User: Here are the two sequences.

Target, an Immunity protein 30 domain-containing protein from Hymenobacteraceae: MKKTVEIIEELKRFIPVDEDAPESNDILLDNILEDLFENEDAHLVIPSLFELMENYPDVDFGAPGTIVHTLETFDGQYEEQLYLSLKREPTVLSVLMLNRIINSLSDPKEKNENIELLRQISISDNINENAKEEARSFYDYQLKNLVS

Starting minibinder, 93 residues: SELEKLFEEAVEEFNENIEELVEASEEELIEFIDKLELVKKLPEEEREEERERFLRIINSAMMSKKYEIDEMVLKKQIAKFFKRTKRLAKRLE

Here is the predicted structure of the unmutated complex.
């Protein structure tokens, strides 16, 4: 079975396919990640998954898709790197994960702090335009829900 | 065009039934996609692949254990899926 270090190496050399390819990117990534959770050190994959999204910010990886589902299995471990990625180079999927965290929070103070982060991303200069647009869309949605 | 109209109808039909479809069985999901006129434009071989891709999108949306389904995100994914179906149908004309 593949070890975590081998999976990381495959992720680093992964080249996404276009949207009309016979197999989608998320299927190809499922194959790469197949044995990941048989490894005790599986969490070491987390930085590589964020790097993949950041390197290909306009590629369709699905949504939520393989990358998000893999990251979210590492509850309590992936969130710090998510926030670092959002500060460094927001992507459509990292913004999606931020919105999913907001929806899961019950504490209003913590919820509002993360909604403010969405707003900051939605108006940031020199970030990926698709990520910016997604952040605006999620921010508008969250503002609407706060009124109630 | 006819394909554009069929695309719009497929998206609308999904969106009108999204709450039922996210709870549906695999058989029910296959029945749904098989009835769509856009999908019927494809040869039989291509329809089987479209069924598998459709099921994969729904299963991805349902897979999260911690986070609720975001219907806005799912609707966008389905719109992209049917847009791909439309392009495929046009190529095979």
């Amino acid at each position: 079975m593949k070890k975590t270090v081998e999976i990381i190496e495959e992720l680093k050399r992964f080249i996404p396919v276009d949207e009309d390819a016979p197999e989608s990117n998320d299927i190809l990534l499922d194959n790469i990640l197949e044995d990941l959770f048989e490894n005790e050190d599986a969490h070491l994959v987390i930085p590589s998954l964020f790097e993949l999204m950041e390197n290909y910010p306009d590629v369709d990886f699905g949504a939520p898709g393989t990358i998000v589902h893999t990251l979210e299995t590492f509850d309590g471990q992936y969130e710090e790197q998510l926030y670092l990625s959002l500060k460094r180079e927001p992507t459509v999927l990292s913004v999606l994960m931020l919105n999913r965290i907001i929806n899961s929070l019950s504490d209003p103070k913590e919820k509002n702090e993360n909604i403010e982060l969405l707003r900051q991303i939605s108006i940031s200069d020199n970030i990926n335009e698709n990520a910016k647009e997604e952040a605006r869309s999620f921010y508008d949605y969250q503002l609407k829900n706060l009124v109630s | 065009s006819e394909l554009e109209k069929l695309f719009e109808e497929a998206v609308e039909e999904f969106n009108e039934n999204i709450e039922e479809l996210v709870e549906a069985s695999e058989e029910e999901l296959i029945e749904f996609i098989d009835k769509l006129e856009l999908v019927k434009k494809l040869p039989e071989e291509e329809r089987e692949e479209e069924r598998e891709r459709f099921l994969r999108i729904i299963n991805s949306a349902m897979m999260s254990k911690k986070y609720e389904i975001d219907e806005m995100v799912l609707k966008k994914q389905i719109a992209k899926f049917f847009k791909r179906t439309k392009r495929l149908a046009k190529r095979l004309e």

Where do they meet?

Advisor: The binder uses helix 4, helix 5 and the loop between them. Much of the target site is acidic, including E19, D20, D26, D30, D60, D75 and E134, and the binder faces these with arginines and lysines. It also covers the target's G62 to G65 loop, H69, and a surface around L96, R100 and F138. All the structures and binding outcomes here come from computation, and none from measurement.

User: What happens with K76A and R84Q in the binder?

Advisor: The modelled interface deteriorates sharply. In the starting design, our baseline, helix 5 uses K76 for a salt bridge to target E134 and R84 for hydrogen bonds to the backbone of E19 and A21. The variant has no reliable docked position. Losing positive charge against an acidic surface is a plausible cause, though neither mutation is isolated.

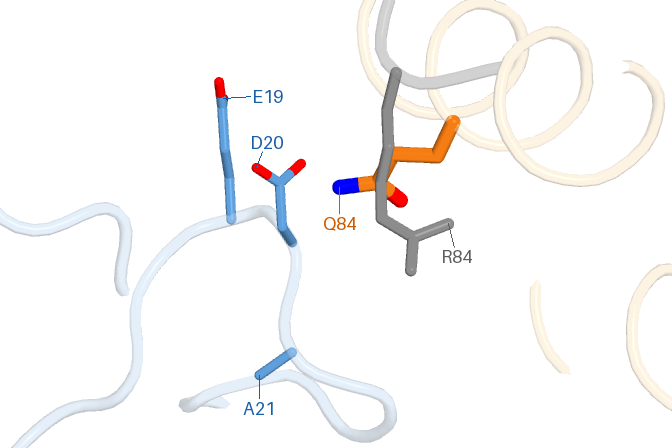
R84Q near target E19, D20 and A21, with the old side chain gray, the new one orange and target residues blue. Only one of the repeated predictions is pictured each time, with dashes for its possible hydrogen bonds; some don't hold up in repeat predictions, and the text doesn't count them.

User: And R56N with E68Y?

Advisor: That variant comes out far behind in the prediction. R56, on helix 4, forms salt bridges with target D26 and D30 and rests against I27, whereas the shorter asparagine only hydrogen-bonds to D26. In the loop, E68 grazes target R100, and its replacement tyrosine lies against N103. The binder's K66 also loses target D75, and Y67 its hydrogen bond to Y78. Either mutation could contribute.

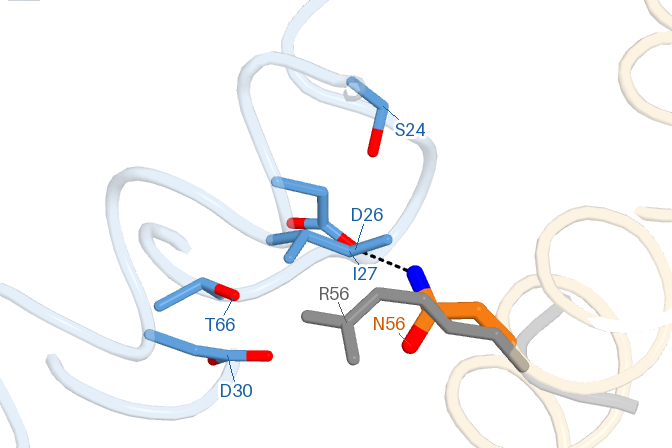
R56N with target S24, D26, I27, D30 and T66.

User: How does K80H fare?

Advisor: It is expected to reduce affinity greatly. K80, on helix 5, pairs with target D60, and with histidine there the model cannot place the binder with confidence. Histidine is shorter and mostly neutral, so it probably makes a poor partner for that aspartate.

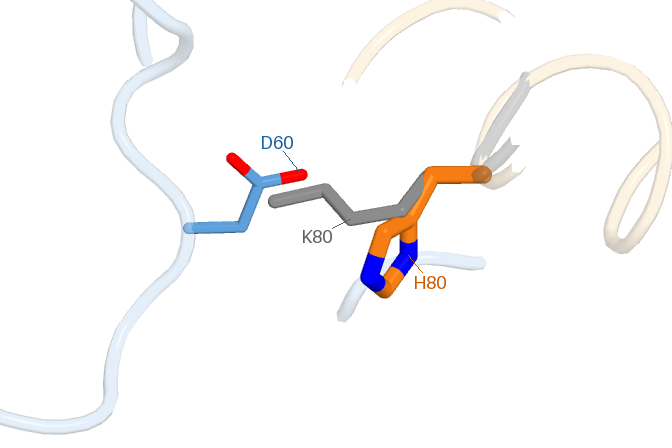
K80H near target D60, with the variant laid onto the earlier design's pose.

User: What about Y67L plus Q77E?

Advisor: The prediction is about level, so the baseline stays. The loop's Y67 lies against target E72, R100 and S104 and hydrogen-bonds to Y78, while leucine keeps only R100 and S104. On helix 5, E77 covers target G62 and A63 as glutamine does, but brings a negative charge near D60. Both changes look unfavorable, and the contacts don't explain why the pair is tolerated.

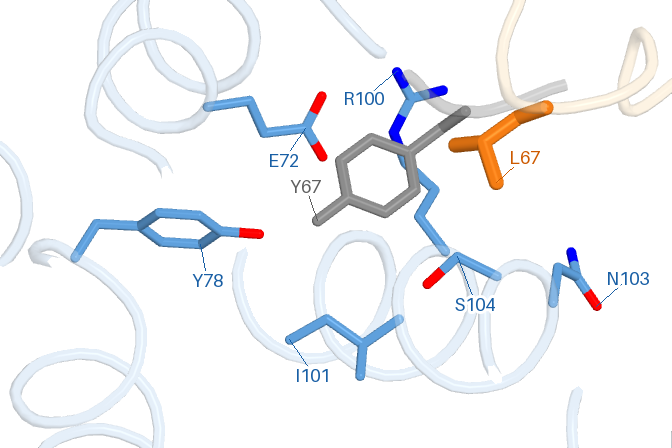
Y67L among target E72, Y78, R100, I101, N103 and S104.

User: What does R91I do?

Advisor: It comes out behind in the prediction. R91, near the end of helix 5, only brushes target D20, and isoleucine makes no lasting contact. Charges attract at a distance, so the arginine may help even without a close pairing.

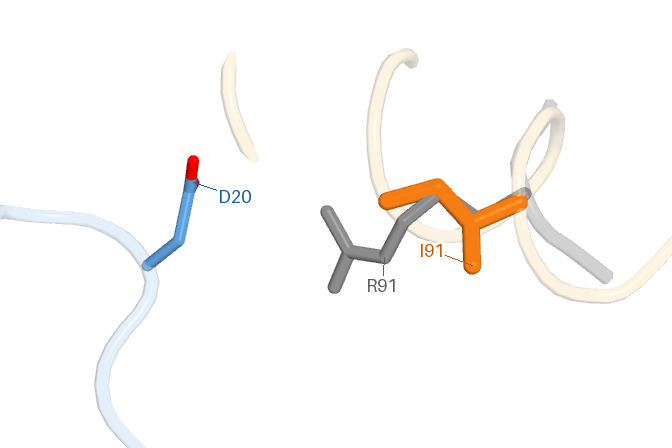
R91I beside target D20.

User: And K80I together with R87E?

Advisor: A large drop in affinity is expected, and no dependable binding arrangement emerges. On helix 5, the variant removes the lysine paired with target D60 and reverses the charge of R87, which forms salt bridges with E19 and D20. Glutamate would likely repel those acids, but its share of the loss is unknown.

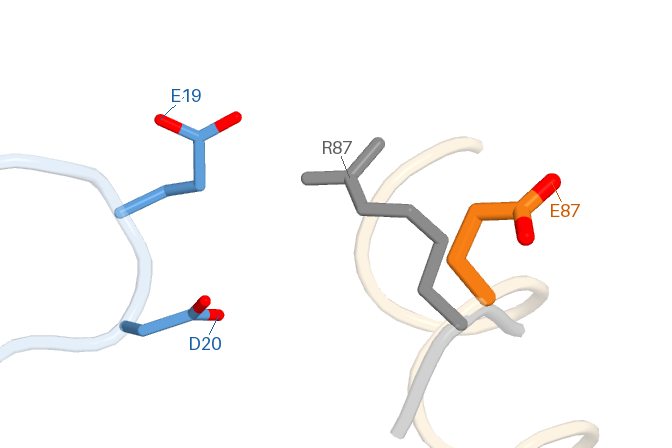
R87E with target E19 and D20.

User: How about I69L?

Advisor: The modelled interface improves, and this becomes the baseline. Neither isoleucine nor leucine at this loop position touches the target consistently. Elsewhere, binder R56 gains a hydrogen bond to target T66. The differently branched side chain may let the loop settle better, though that is an inference.

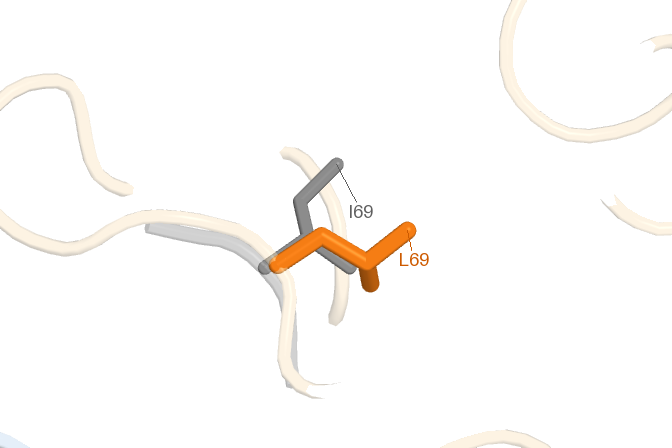
I69L, with no target residue close enough to be drawn.

User: With L69 in place, what does M72F do?

Advisor: It is expected to reduce affinity. At the start of helix 5, methionine and phenylalanine both lie against target S137 and F138. However, the hydrogen bonds from binder R56 to target T66 and from S60 to H69 disappear. The rigid ring may shift the binder where flexible methionine adapts.

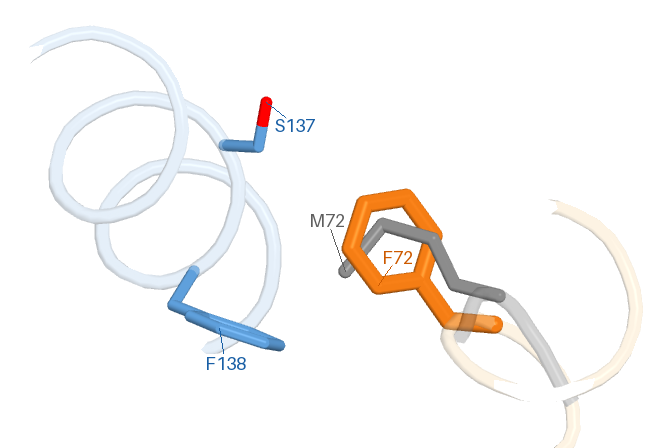
M72F against target S137 and F138.

User: What is the outcome for S60L?

Advisor: The modelled interface deteriorates badly, leaving the binder's placement uncertain. S60, on helix 4, hydrogen-bonds to the backbone of target G65, and both its side chain and its backbone bond to H69. Leucine has no hydroxyl and is probably too bulky for such a close approach.

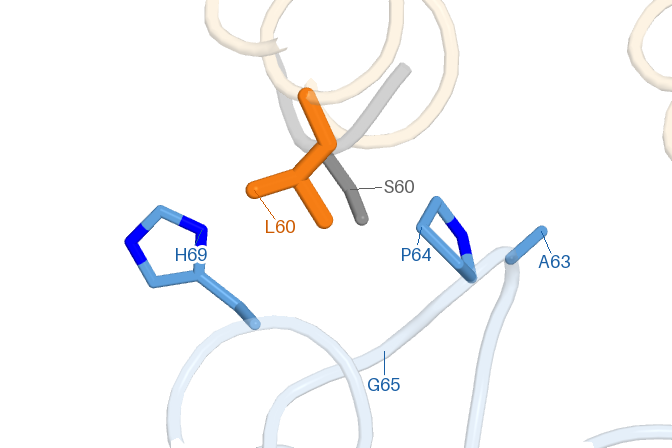
S60L by target A63, P64, G65 and H69.

User: And R56N paired with Y67W?

Advisor: The pair comes out behind in the prediction. R56 engages target D26, I27, D30 and T66, while asparagine hardly reaches D26. Tryptophan still lies against E72, R100 and S104 and adds a hydrogen bond to E72, but gives up tyrosine's contacts with Y78 and I101. More is visibly lost at 56, though the effects can't be separated.

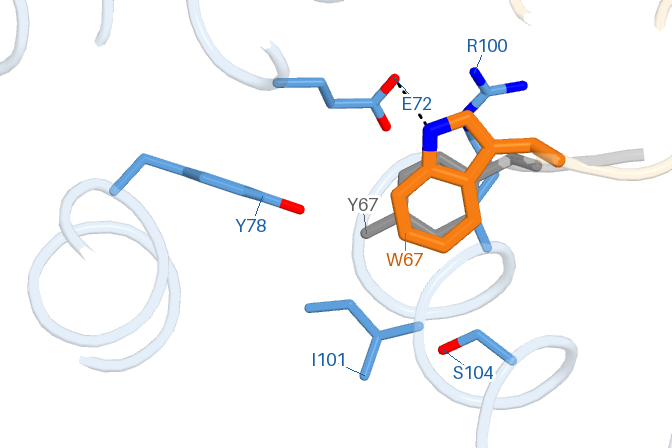
Y67W among target E72, Y78, R100, I101 and S104.

User: What about R56T by itself?

Advisor: Predicted affinity falls. Threonine just grazes target D26, losing arginine's salt bridges and its contacts with I27 and T66. Binder K76 gains a hydrogen bond to target S137, while Q77 comes away from G62. A short side chain seems unable to span the gap from helix 4.

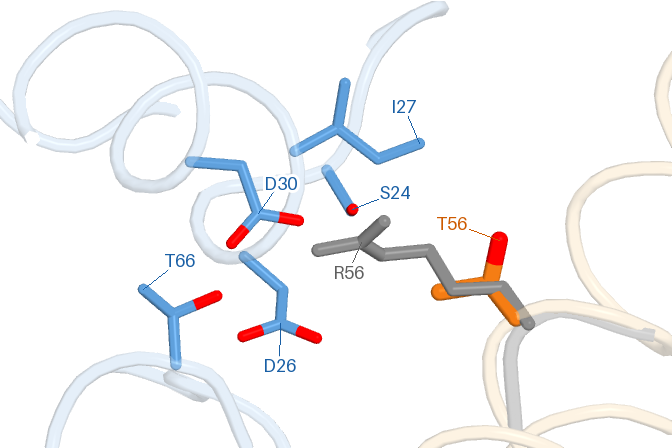
R56T with target S24, D26, I27, D30 and T66.

User: How does S60P do?

Advisor: It lands far behind in the prediction, with no trustworthy docking. Proline lacks the hydroxyl that serine offers at target G65 and H69, and it can bend a helix. Taken with S60L, this suggests the spot needs a small hydrogen-bonding residue.

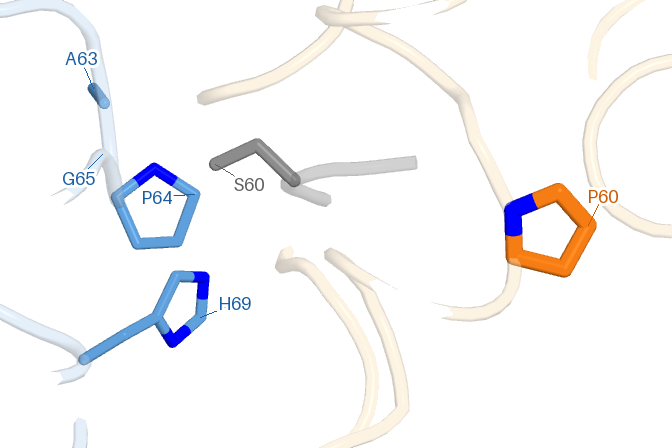
S60P near target A63, P64, G65 and H69, with the variant laid onto the earlier design's pose.

User: What happens with E49I and M63K?

Advisor: They are expected to enhance affinity, and both join L69 in the baseline. Both sit on helix 4. Position 49 has no persistent target contact before or after, and lysine at 63 rests on target H69 as methionine does, so the contacts don't explain the gain. Each mutation makes the binder more positive, which may suit the acidic site, but neither can be credited alone.

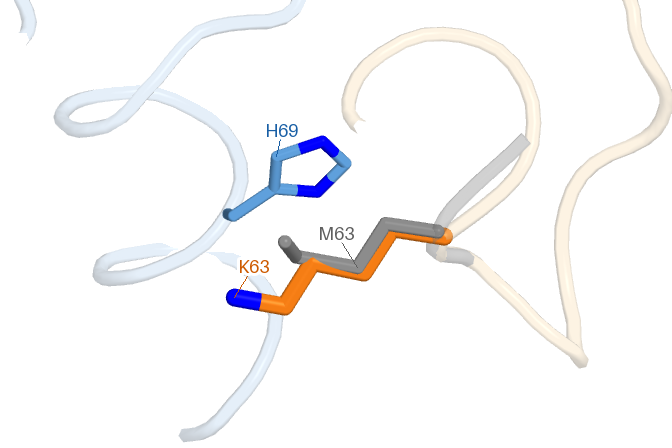
M63K against target H69.

User: On that baseline, how do Y67K and M72F fare?

Advisor: The modelled interface deteriorates greatly. Tyrosine's contacts with target E72, Y78, R100, I101 and S104 shrink to lysine's faint touch on E72 and R100. F72 keeps target F138 and adds Y141. Binder R53 and K76 gain hydrogen bonds to the E23 backbone and S137, respectively, but K66 loses D75 and Q77 loses G62. Lysine may fit poorly beside the positive R100.

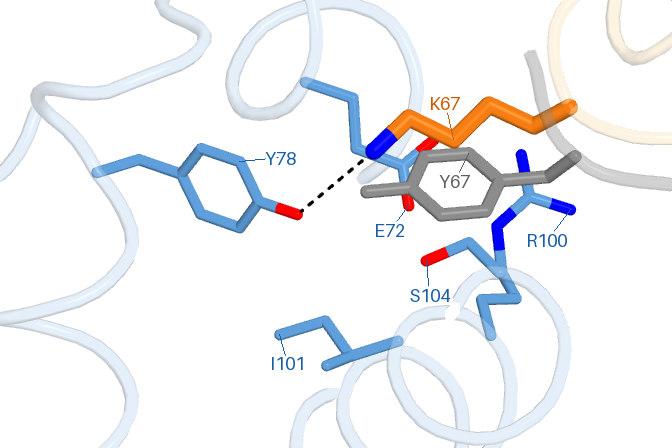
Y67K among target E72, Y78, R100, I101 and S104.

User: And M72F alone on the same baseline?

Advisor: It comes out behind in the prediction, though less severely than the pair, which suggests Y67K adds its own cost. Phenylalanine touches target S137 as well as F138, and binder R53 gains the bond to the E23 backbone. Yet Y67 slips off target I101 and Q77 off G62. Again the ring seems to disturb the fit elsewhere.

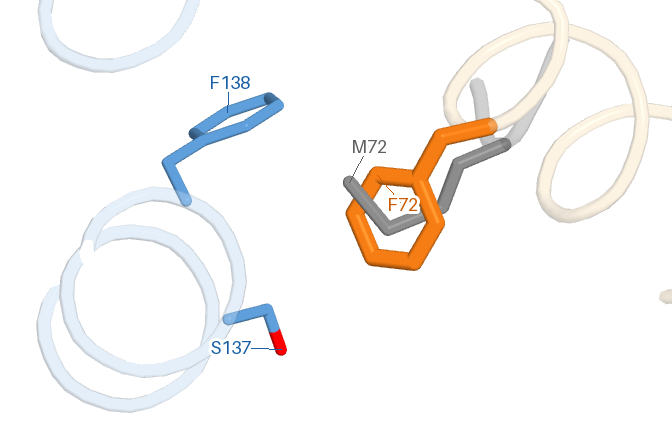
M72F beside target S137 and F138.

User: What does D70P do?

Advisor: It is expected to reduce affinity substantially. The loop's D70 hydrogen-bonds to target N99, whereas proline only skims N99, N103 and F138. Binder L69 now meets target P64 and L96, and M72 meets S137, but V73 loses A63, Q77 loses G62, and R84 loses its bond to the A21 backbone. Proline probably reshapes the loop and displaces helix 5.

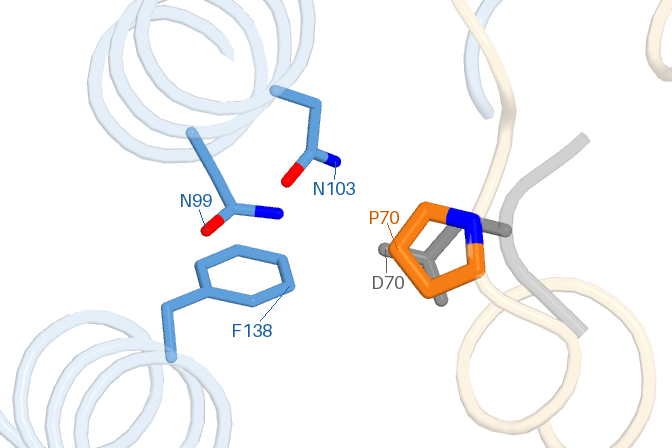
D70P near target N99, N103 and F138.

User: How about R56H?

Advisor: Predicted affinity is essentially unchanged, and the baseline keeps R56. Histidine replaces the salt bridges to target D26 and D30 with hydrogen bonds and still rests on D26 and I27. Binder K76 gains a bond to target S137, while Y67 loses I101 and D70 its bond to N99. Since asparagine and threonine miss D30 and I27, reaching these residues may matter more than a full charge.

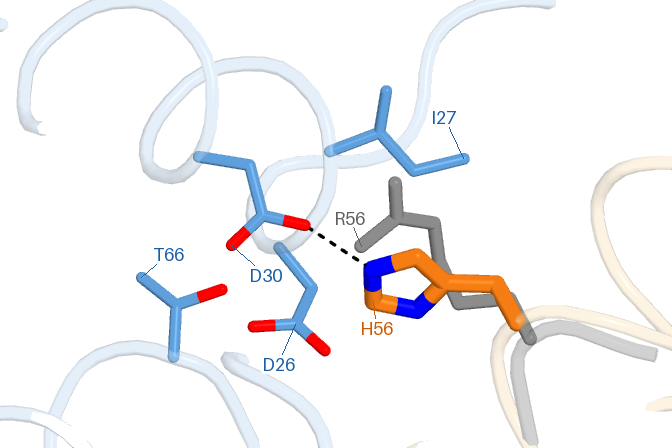
R56H with target D26, I27, D30 and T66.

User: And A61F?

Advisor: The modelled interface deteriorates markedly. On helix 4, alanine scarcely touches target P64, while phenylalanine presses against it. Binder S64 gains a hydrogen bond to target R100, but S60 loses one to H69 and Y67 loses I101. The ring may act as a wedge where the proteins need to sit close.

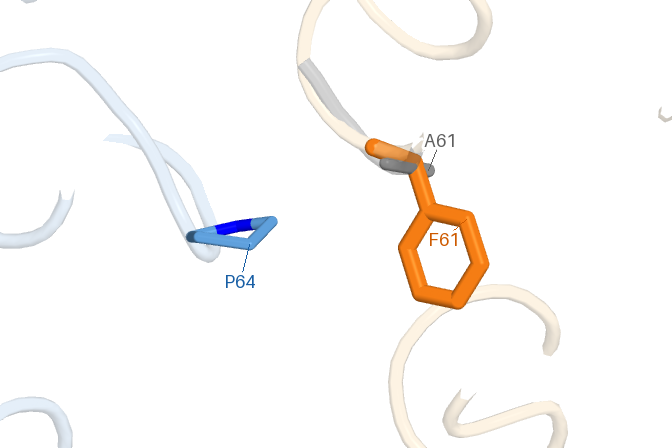
A61F against target P64.

User: Which design is best overall?

Advisor: The baseline carrying E49I, M63K and I69L. It comes out ahead of the start in the prediction, with a confidently modelled interface.

Its sequence is: SELEKLFEEAVEEFNENIEELVEASEEELIEFIDKLELVKKLPEEEREIERERFLRIINSAMKSKKYELDEMVLKKQIAKFFKRTKRLAKRLE

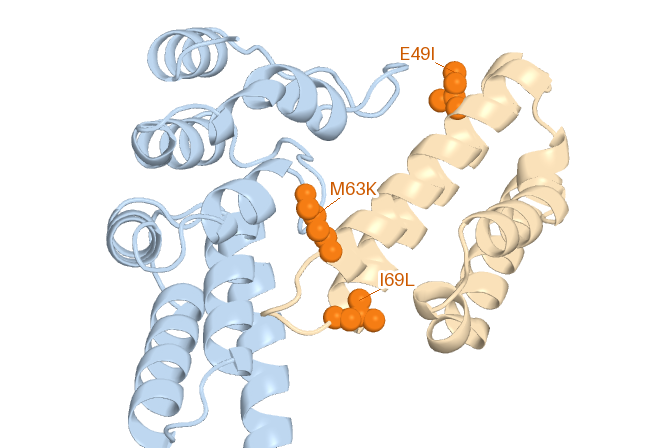
The whole final complex, with the target pale blue, the binder pale orange and side chains that differ from the start as orange spheres.

User: So what does this target want from a binder?

Advisor: The predictions favor positive side chains along its acidic surface: binder R87 and R91 at target E19 and D20, R84 at the neighboring backbone, K76 at E134 and K66 at D75. K80 also looks worth keeping, although its salt bridge to D60 is not seen in the final model. Position 56 needs to reach target D26, I27 and D30, as arginine or histidine can.

Where helix 4 meets the target's P64, G65 and H69, they favor small residues, S60 and A61. The binder's loop does well with L69, with D70 bonding to target N99, and with Y67 against R100 and S104, where leucine is tolerated alongside Q77E. At target F138 they favor flexible M72, with V73 beside it. I49 and K63 are supported only as a pair.

They argue against bulk at 60 or 61, proline at 60 or 70, a short side chain at 56, lysine at 67, phenylalanine at 72, and stripping positive charge from helix 5.